Mutations in a nanobody against 6-carboxy-5,6,7,8-tetrahydropterin synthase

A glutamate projects from a helix of the target, 6-carboxy-5,6,7,8-tetrahydropterin synthase, and places its negative charge beside a patch of aliphatic and aromatic side chains. A 115-residue nanobody is modelled against this site. All structures and binding outcomes here are computed, and none has been measured.

Target sequence: MIYITRKASFNAAHKLSRPDWTEAQNTEVYGKCANPNWHGHNYQLYVTVKGEINPETGFLVDLKWLKDITNTYVVDKIDHKNLNLDVDFMKGKLASTENLAIAIWEELVNLIAESGAQLHSIKIYETENNFVEYFGQ

Starting binder: QVQLQESGGGLVQAGGSLRLSCAASGSIFRKYNVTWYRQAPGKQREWVATMANYGATRYASSVEGRFTLSRDNAKNTVYLQMNSLKPEDTAVYYCNLLIDVDHYWGQGTQVTVSS

The two are predicted to dock like this:
């Protein structure tokens, strides 16, 4: 069993807000993250895949392919955009880092299966000190 | 231009078997992985199985041990042998190629498993 990780970066704006709550309720629960003017983070994304080495090529997956899939289906849809307004796969979700990790998993899990590998985890740093890691389930 | 055609769907009683075929318009299964998906009404598309271009196979846990992939390179065809079918297997089945970042789909074949 071999594990391979692709790191990617993107910038996005968001806020934490429930549309069924008042601004005061949102501010009480989410604090500064509920600011109605949104705020940005430089996210670091780690996509980890697992599987066995392909005997014809000598590697698990083509890393250029993994980069291209991650950019096409995730990074290019998020980078320099608003998570609350502009990212279709985040529609209807609280724009938390936890939900972002789950949503990215859902965008990639089948594509990675099509490669003959298996998606192992999605890890996202919202800041350099804090991360969310999702293993699917 | 890549074209895929699924066939072999139909109505079958629970516990029965069907063999689906995915035929291509070229010798592409030696180059590219082939994936079967299924979609039941009102549900999201579900990954079923993938055959690597070098012949290795992987299956979703819901079908492992019941479904088997094979291919005939002379006929440019991949087969999905579906045994011990359950009502939950009722869906439209699609074959798919992922070439670089682009998906190529067939039109689908309906499988209906009666209880």

Numbering is sequential along each chain and follows no antibody scheme. The glutamate, target Glu114, initially touches binder residues from all three CDR loops and the framework. Each candidate is made from the parent, the best design so far, and compared with it.

Relative to the parent, the candidate carrying Asn53 to Asp and Leu98 to Gly shows a large loss of predicted affinity. In the parent, Asn53 in CDR2 grazes target Asn54 and Glu56, while Leu98 in CDR3 rests against target Trp65 and Glu114. The candidate cannot be placed reliably on the target. Glycine removes a hydrophobic side chain and aspartate may repel Glu56, so either could be responsible.

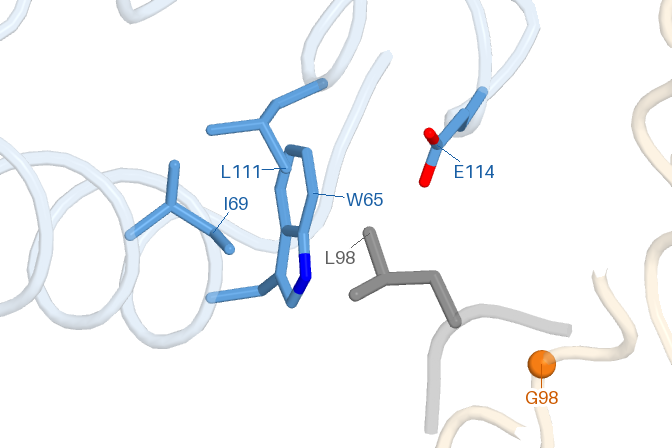
Leu98 to Gly, overlaid on the parent's pose, with the old side chain gray, the new residue orange and target Trp65, Ile69, Leu111 and Glu114 blue. Throughout, dashed lines are the polar contacts of just the one model drawn; some don't hold up in repeat predictions, and the text doesn't count them.

With His103 to Lys in CDR3, the binder is predicted to hold the target more loosely. The histidine hydrogen-bonds to target Tyr73 and Glu114 and lies against Leu111. The candidate has no dependable pose, but a flexible lysine plausibly cannot replace a ring that bridges two polar partners.

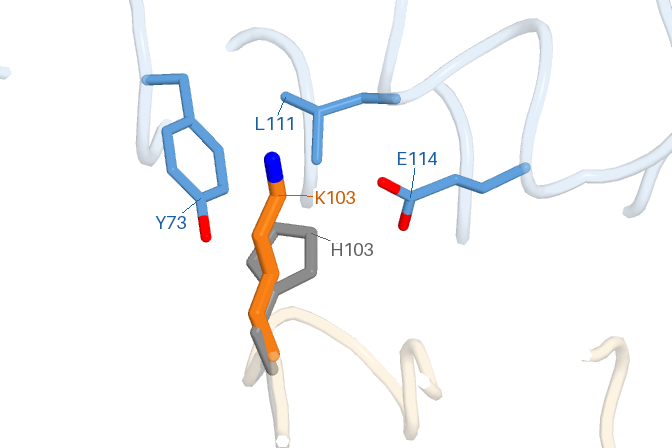
His103 to Lys beside target Tyr73, Leu111 and Glu114.

Carrying Asn96 to His together with His103 to Lys, the candidate is predicted to be a much stronger binder than the parent. Asn96 in CDR3 scarcely reaches target Glu114, whereas His96 lies against it and forms a hydrogen bond. Lys103 gives up the hydrogen bonds of His103 and leans on target Tyr73. Binder Thr50 also loses its bond to the backbone of target Ala113, and binder Leu98 leaves target Trp65. Since Lys103 alone is unfavorable, His96 makes the difference in this background, probably by restoring a histidine partner for Glu114. Both mutations are carried forward.

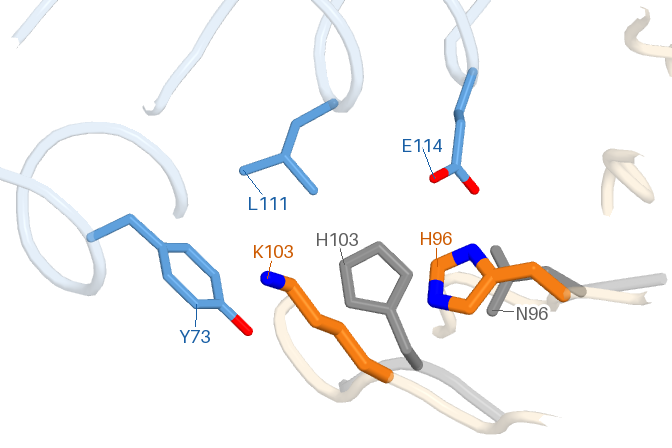
Asn96 to His and His103 to Lys with target Tyr73, Leu111 and Glu114.

If Asn33 to Ser is made in this new parent, predicted binding goes down. Both versions of this CDR1 residue hydrogen-bond to the backbone of target Glu114, so the contacts do not explain the loss. Asn33 is retained.

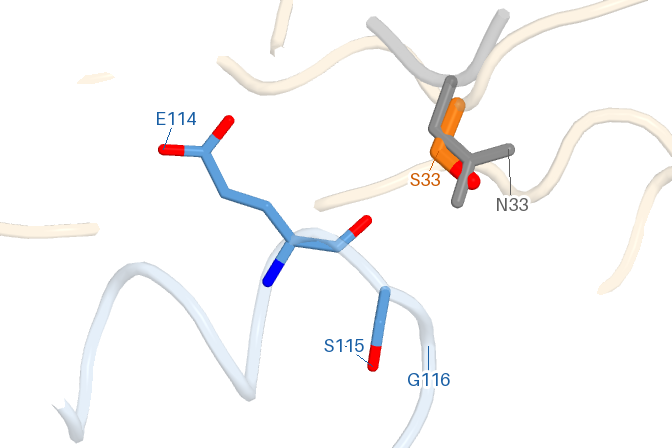
Asn33 to Ser beside target Glu114, Ser115 and Gly116.

Compared with the parent, the candidate with Arg30 to Ser shows essentially no change in predicted affinity. Neither side chain at this CDR1 position keeps in contact with the target, which probably explains why removing the charge matters little. The mutation is not kept.

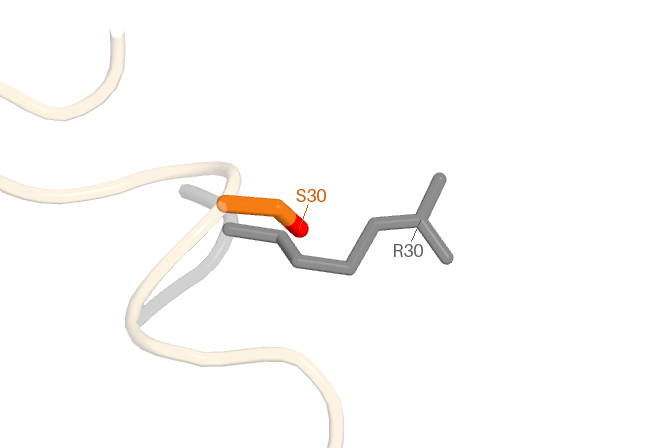
Arg30 to Ser, with no target residue near enough to draw.

Once Arg58 to Asn and Lys103 to Arg are introduced, the binder is expected to bind more loosely. Arg58 in CDR2 lies along target Gly116 and Gln118, and the shorter asparagine exchanges this packing for a hydrogen bond to the Gly116 backbone. Arg103 preserves the positive charge but touches target Leu111 in place of Tyr73. Either loss of packing could contribute, and the parent stands.

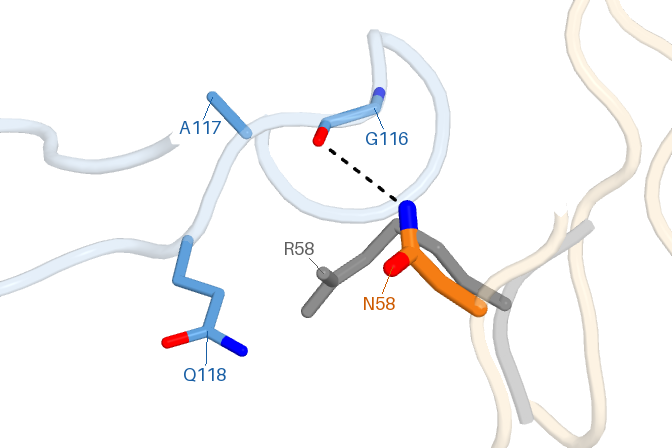
Arg58 to Asn beside target Gly116, Ala117 and Gln118.

Carrying Ala56 to Ser, the candidate is predicted to bind about as well as the parent. This CDR2 position makes no lasting target contact in either form, so the added hydroxyl apparently finds no partner there. Ala56 stays.

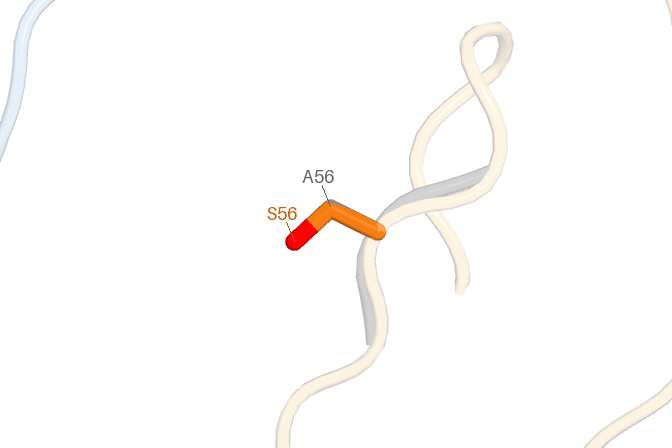
Ala56 to Ser, with no target residue within drawing range.

If Leu98 is changed to Ile, modelled binding falls sharply. In the current parent, the leucine fits against target Ile69, Leu111 and Glu114. Isoleucine keeps the latter two contacts but loses Ile69. The two side chains are equal in size and similarly hydrophobic, so shape is the likely cause: branching closer to the backbone seems to prevent isoleucine from spanning the patch.

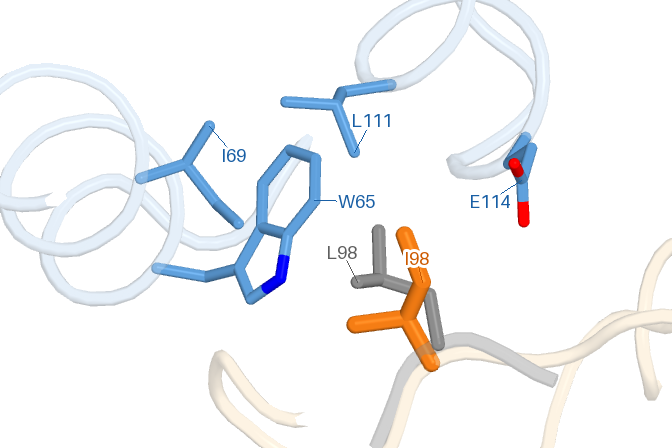
Leu98 to Ile among target Trp65, Ile69, Leu111 and Glu114.

Against the same parent, the candidate with Thr50 to Pro and Asp100 to Met shows a large drop in computed affinity. Thr50 in CDR2 presses on target Glu114, whereas proline only brushes Ala113. Met100 in CDR3 preserves the hydrogen bond to target Trp65, which comes from the binder's backbone. Binder Leu98 gains contact with Trp65 but loses Glu114. Thinner packing around the glutamate may explain the result, although neither mutation is tested alone.

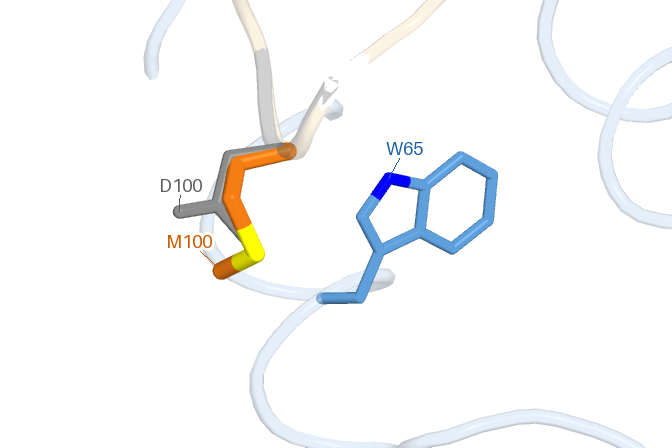
Asp100 to Met beside target Trp65.

With Tyr54 to Ser and Val101 to Asn, the binder is predicted to bind far more loosely. Tyr54 in CDR2 covers the target loop of Asn54, Pro55 and Glu56. Val101 in CDR3 sits against the helical target residues Asp68, Ile69 and Thr72, and its backbone hydrogen-bonds to Tyr73. No reliable pose emerges for the candidate. Both mutations replace a largely nonpolar packing surface with a small polar group, which could weaken two separate parts of the interface.

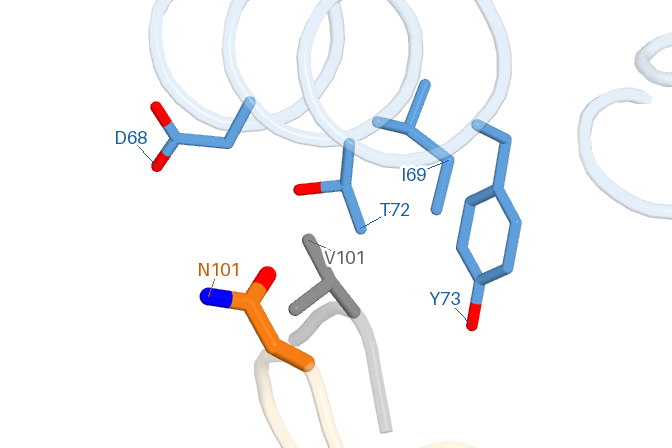
Val101 to Asn, overlaid on the parent's pose, with target Asp68, Ile69, Thr72 and Tyr73.

Carrying Asn33 to Leu and Thr35 to Tyr, the candidate is expected to be a much weaker binder than the parent. Both original CDR1 residues hydrogen-bond to target Glu114, Asn33 to its backbone, and Thr35 also packs against it. The candidate's placement is uncertain. A leucine side chain cannot form a hydrogen bond, and tyrosine may be too bulky for the space that threonine fills.

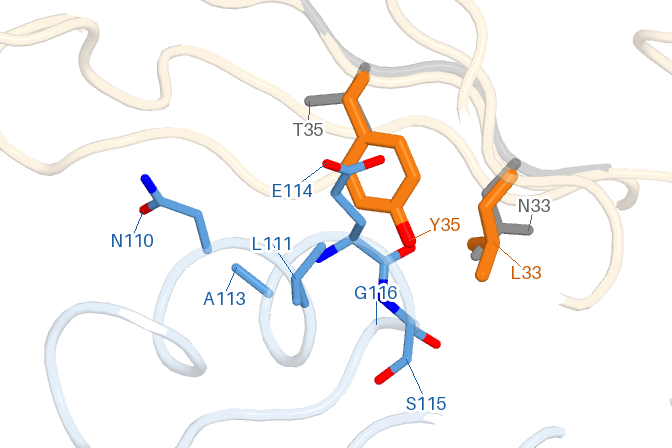
Asn33 to Leu and Thr35 to Tyr, overlaid on the parent's pose, with target Asn110, Leu111 and Ala113 through Gly116.

When Thr50 to Ile and Leu98 to Gln are made together, predicted binding goes down steeply. Both parent residues touch target Glu114, and Leu98 also reaches Ile69 and Leu111. The model gives no trustworthy arrangement for the candidate. A polar amide probably suits the hydrophobic patch poorly, though the larger residue at binder position 50 may share the blame.

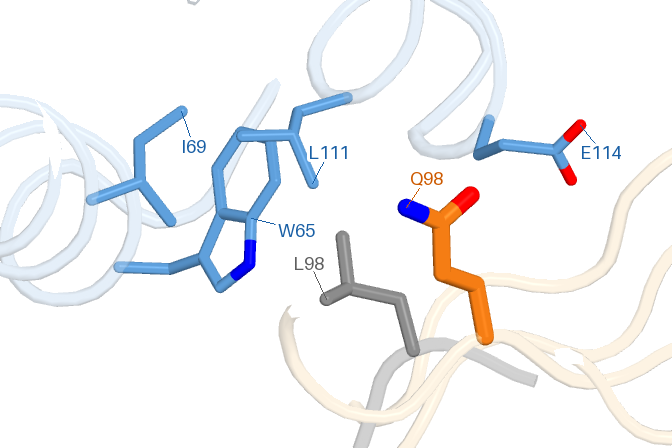
Leu98 to Gln with target Trp65, Ile69, Leu111 and Glu114.

In comparison with the parent, the candidate carrying Arg58 to Val and Leu98 to Ile shows a large loss of predicted affinity. Valine only skims target Gly116 and no longer meets Gln118. Ile98 retains target Glu114 but loses both Ile69 and Leu111. Because Ile98 is very unfavorable by itself, the cost of Val58 remains unclear.

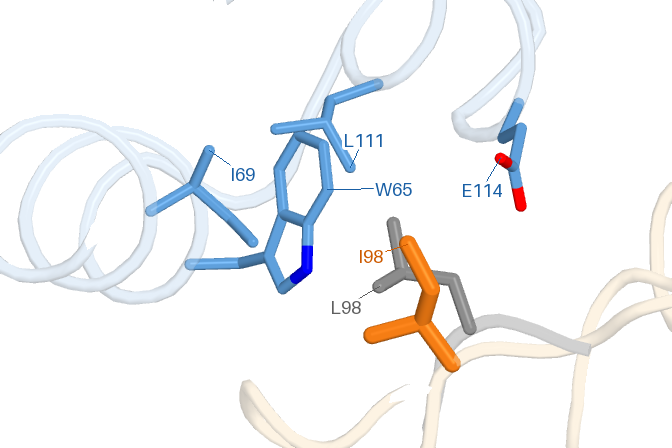
Leu98 to Ile beside target Trp65, Ile69, Leu111 and Glu114.

Once Ala52 to Leu is introduced, the binder is predicted to bind more tightly. The alanine in CDR2 has no persistent target contact, while leucine extends far enough to lie against target Gly116. Glycine leaves its backbone accessible, and the longer side chain probably helps by covering that surface. This candidate becomes the parent.

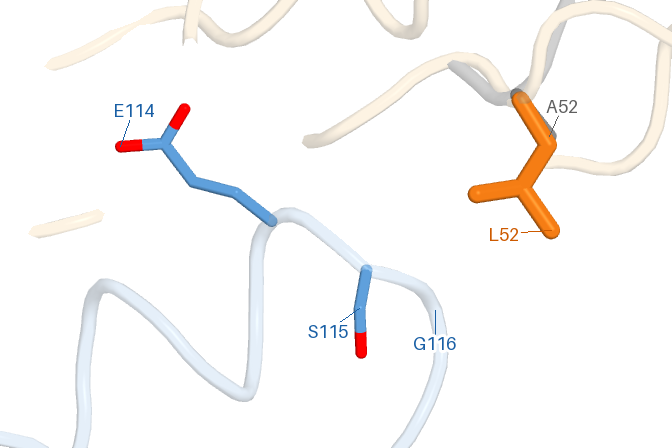
Ala52 to Leu beside target Glu114, Ser115 and Gly116.

Carrying Leu52 to Gly, the candidate is modelled as a much weaker binder than the new parent. The contact with target Gly116 disappears, and binder Tyr54 also loses its packing against target Pro55. Beyond removing the side chain, glycine may make CDR2 more flexible and unsettle the nearby tyrosine. Leu52 is retained.

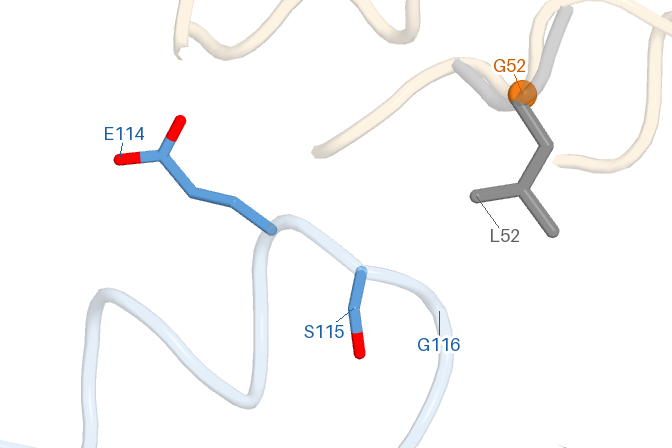
Leu52 to Gly with target Glu114, Ser115 and Gly116.

If His96 to Arg and Asp100 to Gly are made, predicted binding drops greatly. Arg96 still lies against target Glu114 and forms a salt bridge with it, and Gly100 keeps the backbone bond to target Trp65. Binder Tyr37 gains a hydrogen bond to the backbone of target Asn110, while binder Leu98 and Lys103 gain contacts with target Ser115 and Leu111, respectively. However, binder Thr35 loses its hydrogen bond to Glu114, and Leu98 leaves Ile69 and Leu111. These losses apparently outweigh the new contacts, whether they arise from the bulk of arginine or the flexibility of glycine.

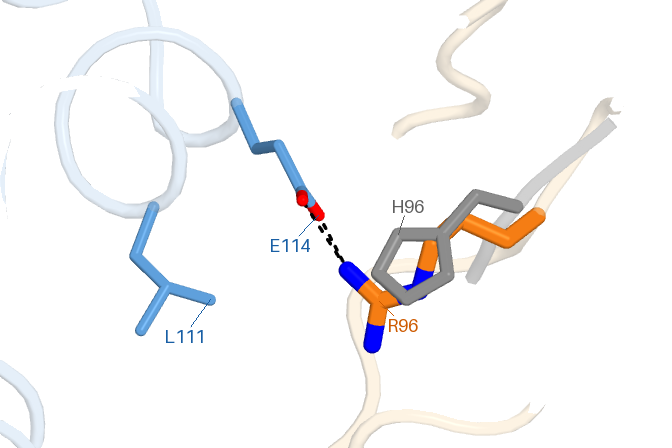
His96 to Arg beside target Leu111 and Glu114.

The best design overall carries Ala52 to Leu, Asn96 to His and His103 to Lys. It is predicted to bind far better than the starting binder, and its interface is modelled with confidence.

Final binder: QVQLQESGGGLVQAGGSLRLSCAASGSIFRKYNVTWYRQAPGKQREWVATMLNYGATRYASSVEGRFTLSRDNAKNTVYLQMNSLKPEDTAVYYCHLLIDVDKYWGQGTQVTVSS

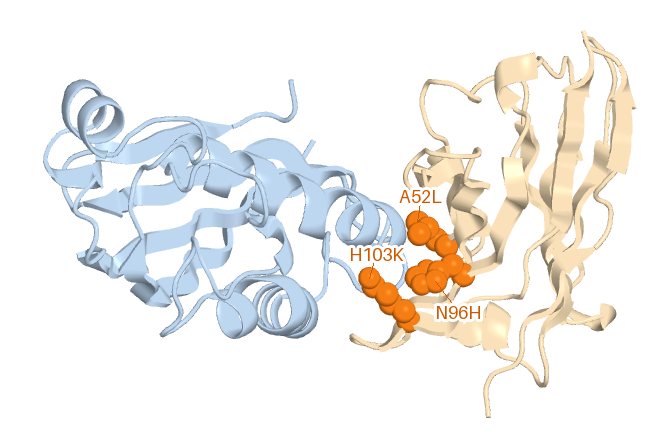
The final complex, with the target pale blue, the binder pale orange and the side chains that differ from the start as orange spheres.

The predictions favor a binder that encloses target Glu114 with closely fitting hydrogen-bonding groups. Binder Thr35, Tyr37 and His96 bond to it, Asn33 holds its backbone and Thr50 packs alongside. Lys103, against target Tyr73, is favored only in the company of His96. Around this polar center the target calls for well-shaped packing: leucine at binder position 98 to span target Ile69 and Leu111, and a side chain with the reach of leucine at position 52 to cover target Gly116. The best design also keeps binder Trp47 on target Ala113, Tyr54 on the loop around target Pro55, Arg58 at target Gly116, and Val101 on the helix bearing target Ile69, although their separate contributions are untested. The backbone at binder positions 100 and 101 bonds to target Trp65 and Tyr73.

The predictions disfavor isoleucine at binder position 98, glycine at 52 and serine at 33. They also disfavor combinations that make the packing residues polar or disturb the side chains around Glu114, even when a salt bridge is gained. Serine at binder position 30 or 56, away from the contacts, makes little predicted difference.